Biochemist: The target is a RelE/StbE family mRNA interferase toxin from a type II toxin-antitoxin system of Pseudomonadota.

Target sequence: MAKPFSLRWSRFSVADRLAIFDYLDERNPQAASANDLAIEKQIERLRRFPMLGKTGRIEGTRELMIKGTPYFVAYQLERSTVRILRILHTSQLWPPGSD

Starting nanobody, numbered sequentially: DVQLVESGGGSVQAGGSLRLSCAASGKTSSLLYMGWFRQAPGKEREGVAAGATRLPITYYADSVKGRFTVSLDNAENTVYLQMNSLKPEDTALYYCAATNTPIDEPLDPRNYAYWGQGTQVTVSS

This is the structural model for those sequences.
């Protein structure tokens, strides 16, 4: 039986998650909580199903749409670790510098 | 400024448990991570456990996984370290640390700006 993958969060992904929460919390605290729970639960699935995301726009990365939100997660796999790189709104520029 | 005060250190026999507490005061609302570090005589300070202050994200050194649990109480501005199944190799001076900057490696002591005075943990065989 394979062990679940470890999750490690980049400093940018932590900032992304907090910014999303703070933006929504100013407008509707219940929506902020529900949105963050969806992000958390769906990212947690990557521990057992690290290939759930599609091949990402940056080589070596994968992307998972967070169902029920306008956000996606960019992540990478290394050995037995899922490294969360970014959590971005689908309208944001990605990769960086892509005009 | 942030001040950190540890408590809960002491002596225990192998297999025992201790719970460390660290109370933060001052400009605590800007903190992003708090954690526990330790230094045994003749060794470098190493990360033990850390957590994000505003998200349910925790990290553990491999040597303590399954035995130690870090938890944060934001209402009390306090971080705890529950240490179970203690071993003589856990003997060290334990420090609470905090930082207000974004970091990639929460168990790296070089990323932390604020430090407590340390509390001694001694595990006898």
């Amino acid at each position: 039986m394979a062990k679940p993958f470890s999750l490690r969060w980049s400093r940018f992904s932590v900032a992304d998650r907090l910014a999303i929460f703070d933006y929504l919390d100013e407008r509707n605290p219940q929506a902020a909580s529900a949105n963050d729970l969806a992000i958390e639960k769906q990212i947690e699935r990557l521990r057992r199903f690290p290939m759930l995301g599609k091949t990402g726009r940056i080589e070596g990365t994968r992307e998972l749409m967070i169902k029920g939100t306008p956000y996606f997660v960019a992540y990478q796999l290394e050995r037995s670790t899922v490294r969360i790189l970014r959590i971005l709104h689908t309208s944001q520029l990605w990769p960086p510098g892509s005009d | 400024d942030v001040q950190l005060v540890e408590s809960g250190g002491g002596s225990v026999q192998a297999g025992g448990s201790l719970r460390l507490s660290c109370a933060a005061s001052g400009k605590t609302s800007s903190l992003l991570y708090m954690g526990w570090f330790r230094q045994a005589p003749g060794k470098e300070r190493e990360g033990v456990a850390a957590g994000a202050t505003r998200l349910p994200i925790t990290y553990y050194a491999d040597s303590v996984k399954g035995r130690f649990t870090v938890s944060l109480d934001n209402a009390e501005n306090t971080v705890y370290l529950q240490m179970n199944s203690l071993k003589p190799e856990d003997t060290a001076l334990y420090y609470c640390a905090a930082t207000n900057t974004p970091i990639d490696e929460p168990l790296d002591p070089r990323n932390y700006a604020y430090w407590g005075q340390g509390t001694q943990v001694t595990v006898s065989s």

Structural biologist: The structures are computed rather than measured, and every verdict on binding is a prediction drawn from the modelled interface.

Biochemist: I103K replaces the binder's Ile103, in CDR3, which only grazes target Arg11. Should it be considered a gain-of-binding design?

Structural biologist: No, it is predicted to lose a great deal of binding, and no reliable bound arrangement emerges. The site may need a hydrophobic side chain, and a positive charge near target Arg11 could add to the cost. The starting nanobody remains our reference.

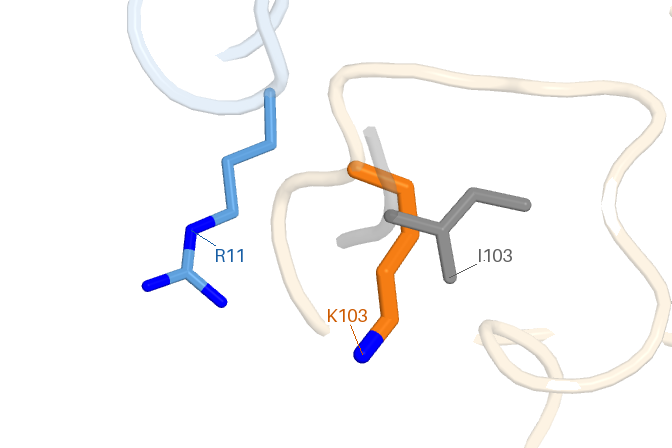
Binder replacement I103K, with the old side chain gray, the new one orange and target Arg11 blue. Dashes in these pictures mark polar contacts in a single prediction; the text goes by what most predictions agree on, which may be fewer bonds.

Biochemist: The binder's neighbouring Asp104 lies against target Arg11, forming a salt bridge with it and a hydrogen bond to its backbone. Should I prioritize D104Q?

Structural biologist: No, predicted binding falls sharply, and the nanobody's placement becomes uncertain. Glutamine can hydrogen-bond but has no charge, so losing the salt bridge is a likely cause.

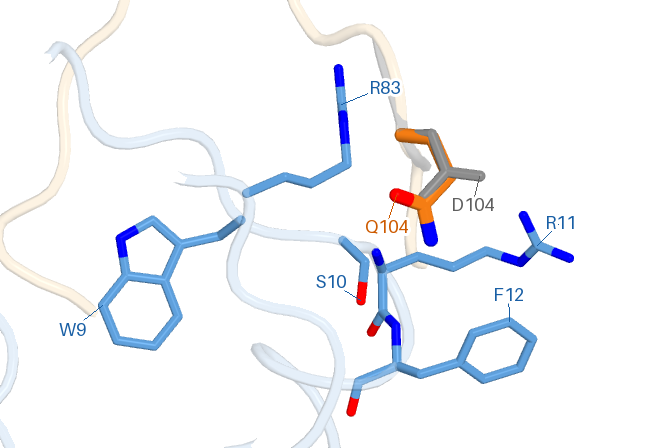
D104Q overlaid on the reference pose, near target Ser10, Arg11 and Phe12.

Biochemist: In the binder's CDR2, Arg54 contacts target Leu18 and pairs with Asp22, while Ile57 rests on target Trp9. Does binding get worse or better with R54I and I57L, plus D104E at the Arg11 salt bridge?

Structural biologist: Much worse, the prediction says, with no dependable pose. Isoleucine cannot pair with target Asp22, and glutamate may be too long for the Arg11 site, but the three effects cannot be separated.

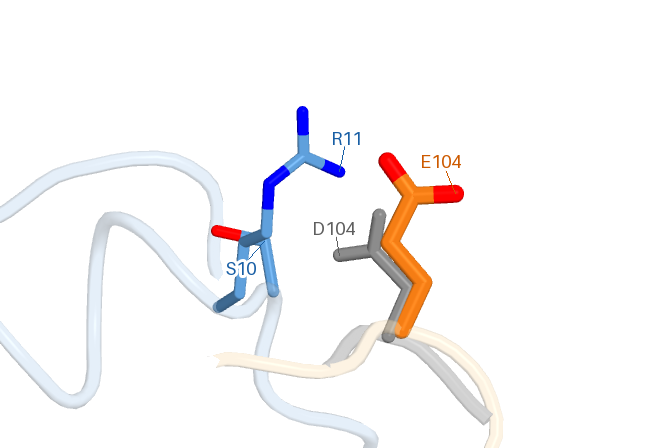
D104E overlaid on the reference pose, beside target Ser10 and Arg11.

Biochemist: In CDR3, binder Pro102 leans on target Arg11, while Asn100 and Pro106 make no consistent contact. Do N100D, P102Y and P106A together count as a gain?

Structural biologist: No, they bring a large predicted loss, and the complex is poorly defined. Removing two prolines may loosen the loop, though no single replacement can be blamed.

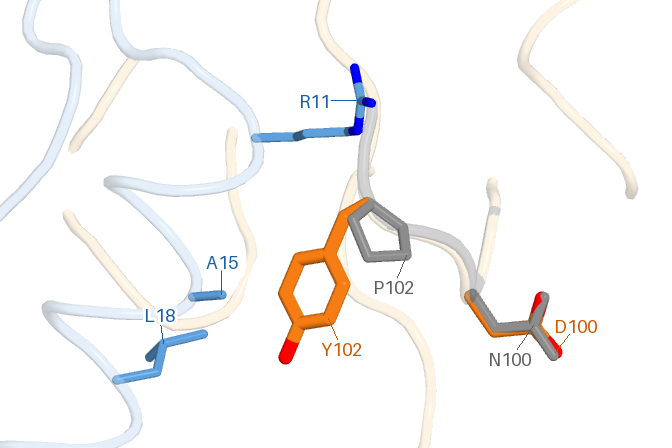
P102Y and N100D overlaid on the reference pose, with target Arg11, Ala15 and Leu18.

Biochemist: Binder Tyr33, in CDR1, brushes target Val14. Is Y33F worth prioritizing alongside R54N and I57D, which alter the side chains meeting target Leu18, Asp22 and Trp9?

Structural biologist: No, computed binding drops steeply, leaving no trustworthy contacts to read. Plausibly it suffers from giving up the Asp22 salt bridge while putting a charge against the target's tryptophan ring.

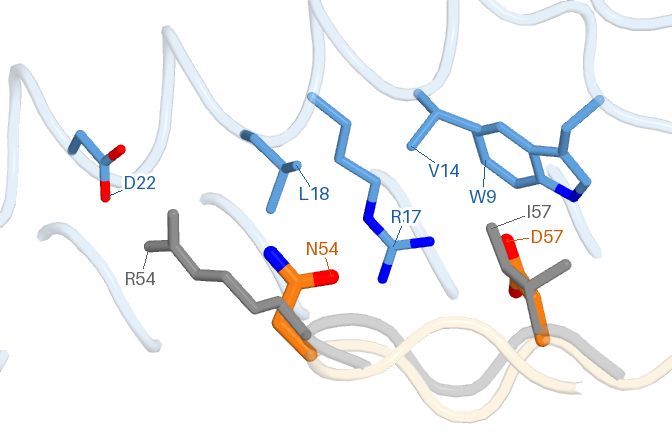
R54N and I57D overlaid on the reference pose, with target Trp9, Leu18 and Asp22.

Biochemist: Binder Leu55 sits against target Val14, Arg17 and Leu18, binder Pro56 against Arg17 and Glu40, and binder Ile57 against Trp9. Is binding worse or better with L55N, P56V and I57V?

Structural biologist: Worse, by prediction, and the docking is uncertain. Together they probably reduce CDR2's hydrophobic surface and relax its shape.

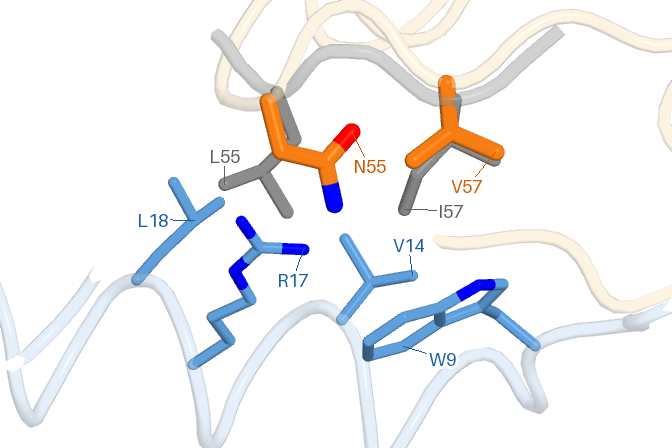
L55N and I57V overlaid on the reference pose, with target Trp9, Val14, Arg17 and Leu18.

Biochemist: Binder Leu31, in CDR1, has no lasting contact with the target. Is L31I a gain?

Structural biologist: No, it is predicted to be about neutral. Isoleucine finds no steady partner either, which probably explains the indifference. The reference keeps Leu31.

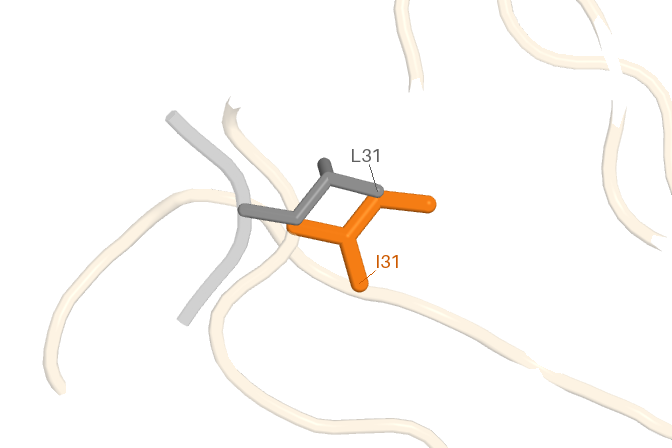
L31I, with no target residue close enough to be drawn.

Biochemist: P102Q replaces the binder proline that leans on target Arg11. Should I prioritize it when choosing which binders to make?

Structural biologist: No, predicted binding falls, and the bound arrangement is too uncertain to show new contacts. Glutamine's polar side chain may be a poor match for the nearby hydrophobic target residues Val14, Ala15 and Leu18.

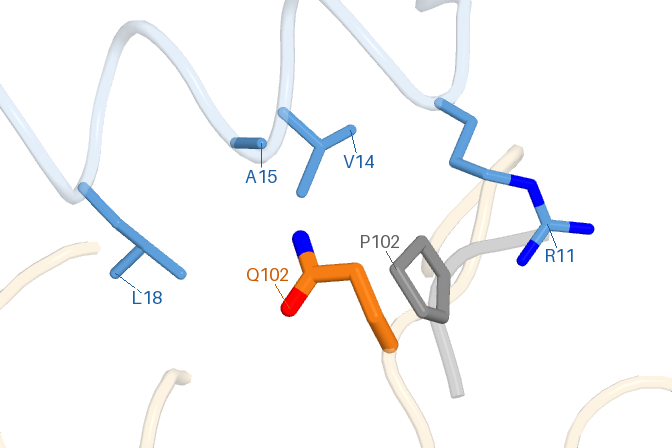
P102Q with target Arg11, Val14, Ala15 and Leu18.

Biochemist: Back in CDR1, binder Leu32 lacks a consistent contact with the target. Does binding get worse or better with L32I?

Structural biologist: Far better, by prediction, and this becomes the reference. Ile32 lightly touches target Val14 and Leu18, while binder Leu55 loses its contact with Val14. Such small changes hardly explain the size of the gain; the beta-branched side chain may help settle the loop.

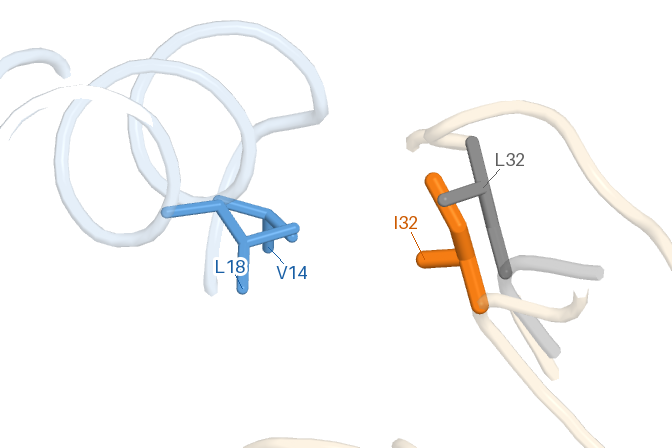
L32I beside target Val14 and Leu18.

Biochemist: In this reference, binder Ile103 skims target Trp9, Ser10 and Arg11. Should I regard I103H as a gain?

Structural biologist: No, binding is expected to get far worse, with no convincing bound pose. Like lysine, histidine is more polar than isoleucine. The light contacts explain little, so Ile103 may matter by supporting CDR3's shape.

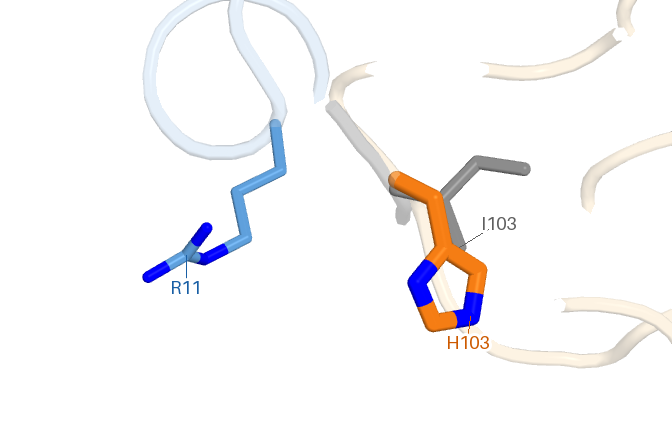
I103H beside target Arg11.

Biochemist: I57Y replaces the binder isoleucine that rests on target Trp9. Should I put it high on my list?

Structural biologist: No, modelled binding suffers badly, and the nanobody cannot be placed reliably. An aromatic ring can stack on tryptophan, but this spot probably lacks room for one.

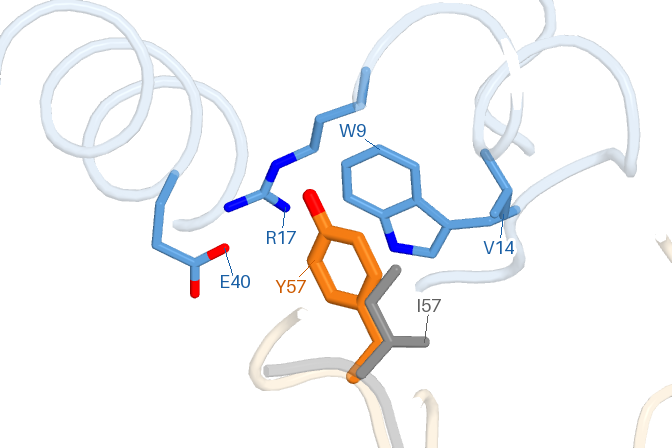
I57Y overlaid on the reference pose, with target Trp9, Val14, Arg17 and Glu40.

Biochemist: Binder Ile32 grazes target Val14 and Leu18, binder Arg54 meets Leu18 and Asp22, and binder Ile57 meets Trp9. Which way does binding go with I32W, R54K and I57Y?

Structural biologist: Predicted binding falls a long way, without a clear pose. I57Y does that alone, so we learn little about the bulky tryptophan or the shorter lysine.

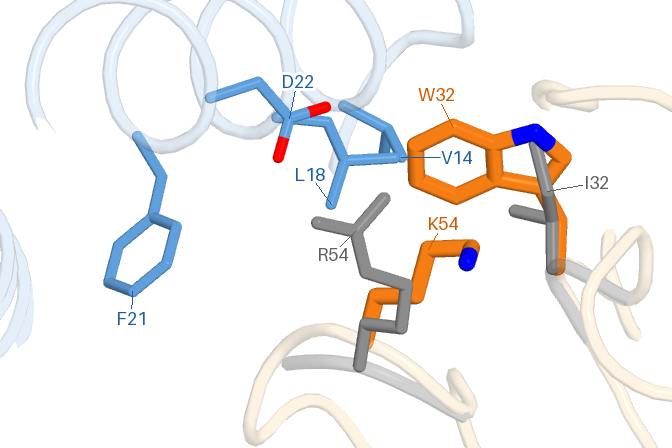
I32W and R54K overlaid on the reference pose, with target Val14, Leu18, Phe21 and Asp22.

Biochemist: Binder Pro102 lies against target Arg11. Does P102F count as a gain?

Structural biologist: Yes, according to the prediction, and it joins L32I in the reference. Phe102 keeps the Arg11 contact and reaches Val14, Ala15 and Leu18 on the target helix, probably covering a hydrophobic patch that proline is too small to span and glutamine too polar to suit. The earlier loss with tyrosine could reflect its hydroxyl or the accompanying replacements.

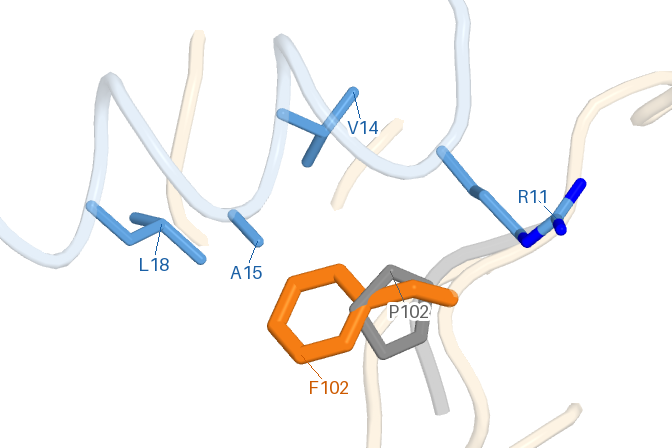
P102F with target Arg11, Val14, Ala15 and Leu18.

Biochemist: Binder Tyr33 brushes target Val14, binder Ala52 in CDR2 has no steady partner, and binder Leu55 contacts Arg17 and Leu18. Does a design with Y33W, A52V and L55I deserve priority?

Structural biologist: Yes, predicted binding rises, and all three enter the reference. Trp33 still only brushes Val14, but Val52 nestles against target Val14 and Leu18, and Ile55 adds target Phe21. Binder Ile32 now presses on Leu18, Arg54 on Phe21 and Ile57 on Arg17. Closer packing along the target helix is the likely reason, though no replacement can take sole credit.

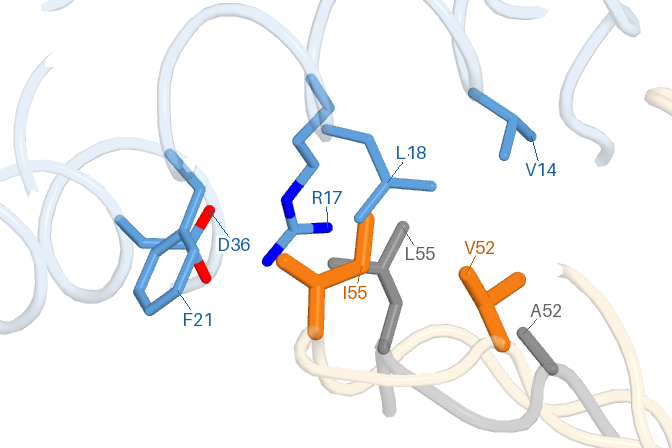
L55I and A52V with target Val14, Arg17, Leu18 and Phe21.

Biochemist: Binder Thr53 just reaches target Leu18, binder Ile55 covers Arg17, Leu18 and Phe21, and binder Asp104 grips Arg11. Is binding worse or better with T53D, I55L and D104Q?

Structural biologist: Worse; computed binding falls heavily. Asp53 stays in slight contact with Leu18, Leu55 loses Phe21, and Gln104 keeps only the hydrogen bond to Arg11's backbone. Since D104Q is costly alone, the missing salt bridge probably contributes.

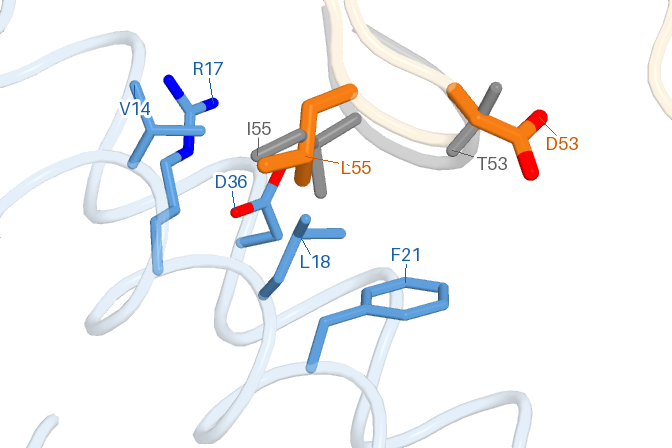
I55L and T53D with target Arg17, Leu18 and Phe21.

Biochemist: Binder Ile57 now touches both Trp9 and Arg17 of the target. Is I57G a gain-of-binding design?

Structural biologist: No, it is far worse in the prediction, with no settled pose. Glycine removes the side chain that makes those contacts and probably leaves CDR2 more flexible.

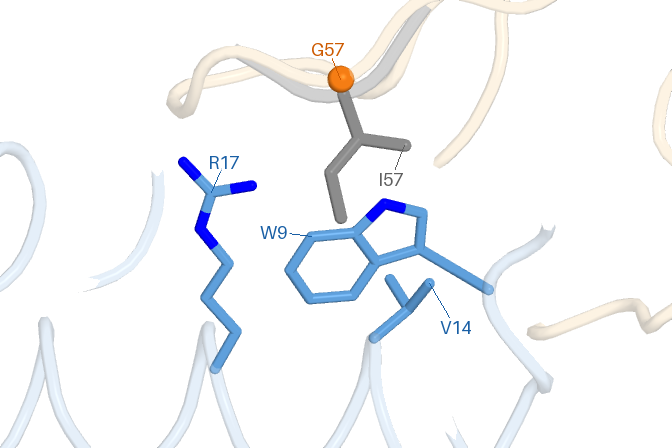
I57G with target Trp9, Val14 and Arg17.

Biochemist: Binder Ile55 meets target Arg17, Leu18 and Phe21; binder Phe102 spans Arg11, Val14, Ala15 and Leu18; and binder Ile103 skims Trp9 and Arg11. Should I prioritize I55F with F102S and I103E?

Structural biologist: No, the predicted loss is large. Phe55 trades target Phe21 for Asp36. Ser102 retains only Arg11, adding a hydrogen bond to its backbone, and Glu103 still merely skims its neighbours. Binder Val52 also loses Leu18, Arg54 loses Phe21 and Ile57 loses Arg17. The new hydrogen bond apparently cannot repay so much lost packing.

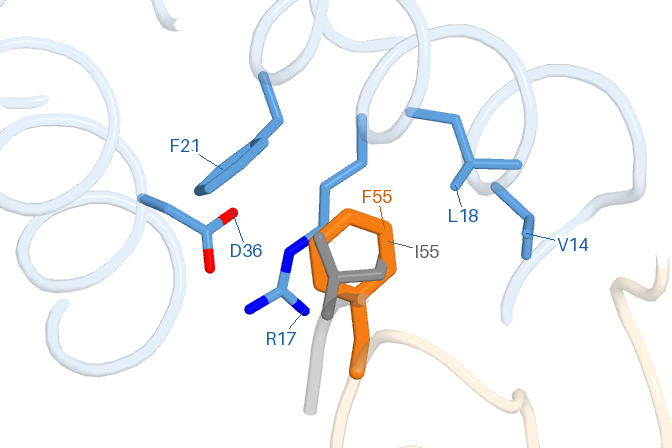
I55F with target Arg17, Leu18, Phe21 and Asp36.

Biochemist: Which design comes out best overall?

Structural biologist: The one carrying L32I, Y33W, A52V, L55I and P102F. Its interface is confidently modelled, and its predicted binding is far better than the starting nanobody's.

Final sequence: DVQLVESGGGSVQAGGSLRLSCAASGKTSSLIWMGWFRQAPGKEREGVAAGVTRIPITYYADSVKGRFTVSLDNAENTVYLQMNSLKPEDTALYYCAATNTFIDEPLDPRNYAYWGQGTQVTVSS

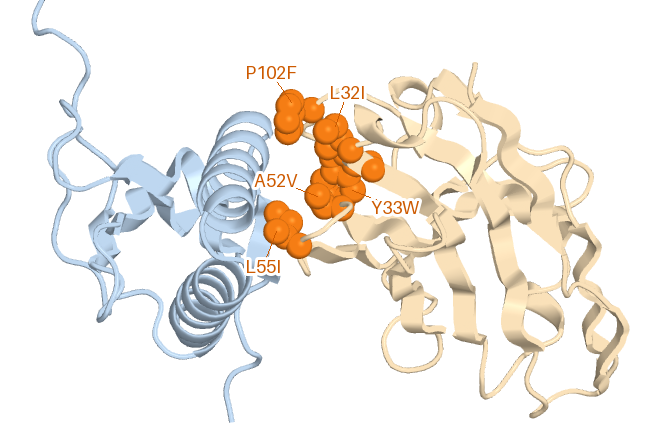
The whole final complex, with the target pale blue, the binder pale orange and side chains that differ from the start as orange spheres.

Biochemist: So what does this target want from a binder?

Structural biologist: The predictions favor hydrophobic cover for the target helix at Val14, Ala15, Leu18 and Phe21, supplied by branched side chains at binder positions 32, 52 and 55 and a phenylalanine at 102. Complementary charges flank that patch: binder Arg54 with target Asp22, and binder Asp104 with target Arg11. Binder Ile57 provides a medium-sized aliphatic group for target Trp9 and Arg17. Binder Pro56 rests on target Arg17 and Glu40, while binder Tyr59 lies on target Arg8 and hydrogen-bonds to Trp9's backbone.

On the binder, the predictions argue against neutralizing Asp104, putting tyrosine or glycine at 57, and introducing polar side chains at 102 or 103.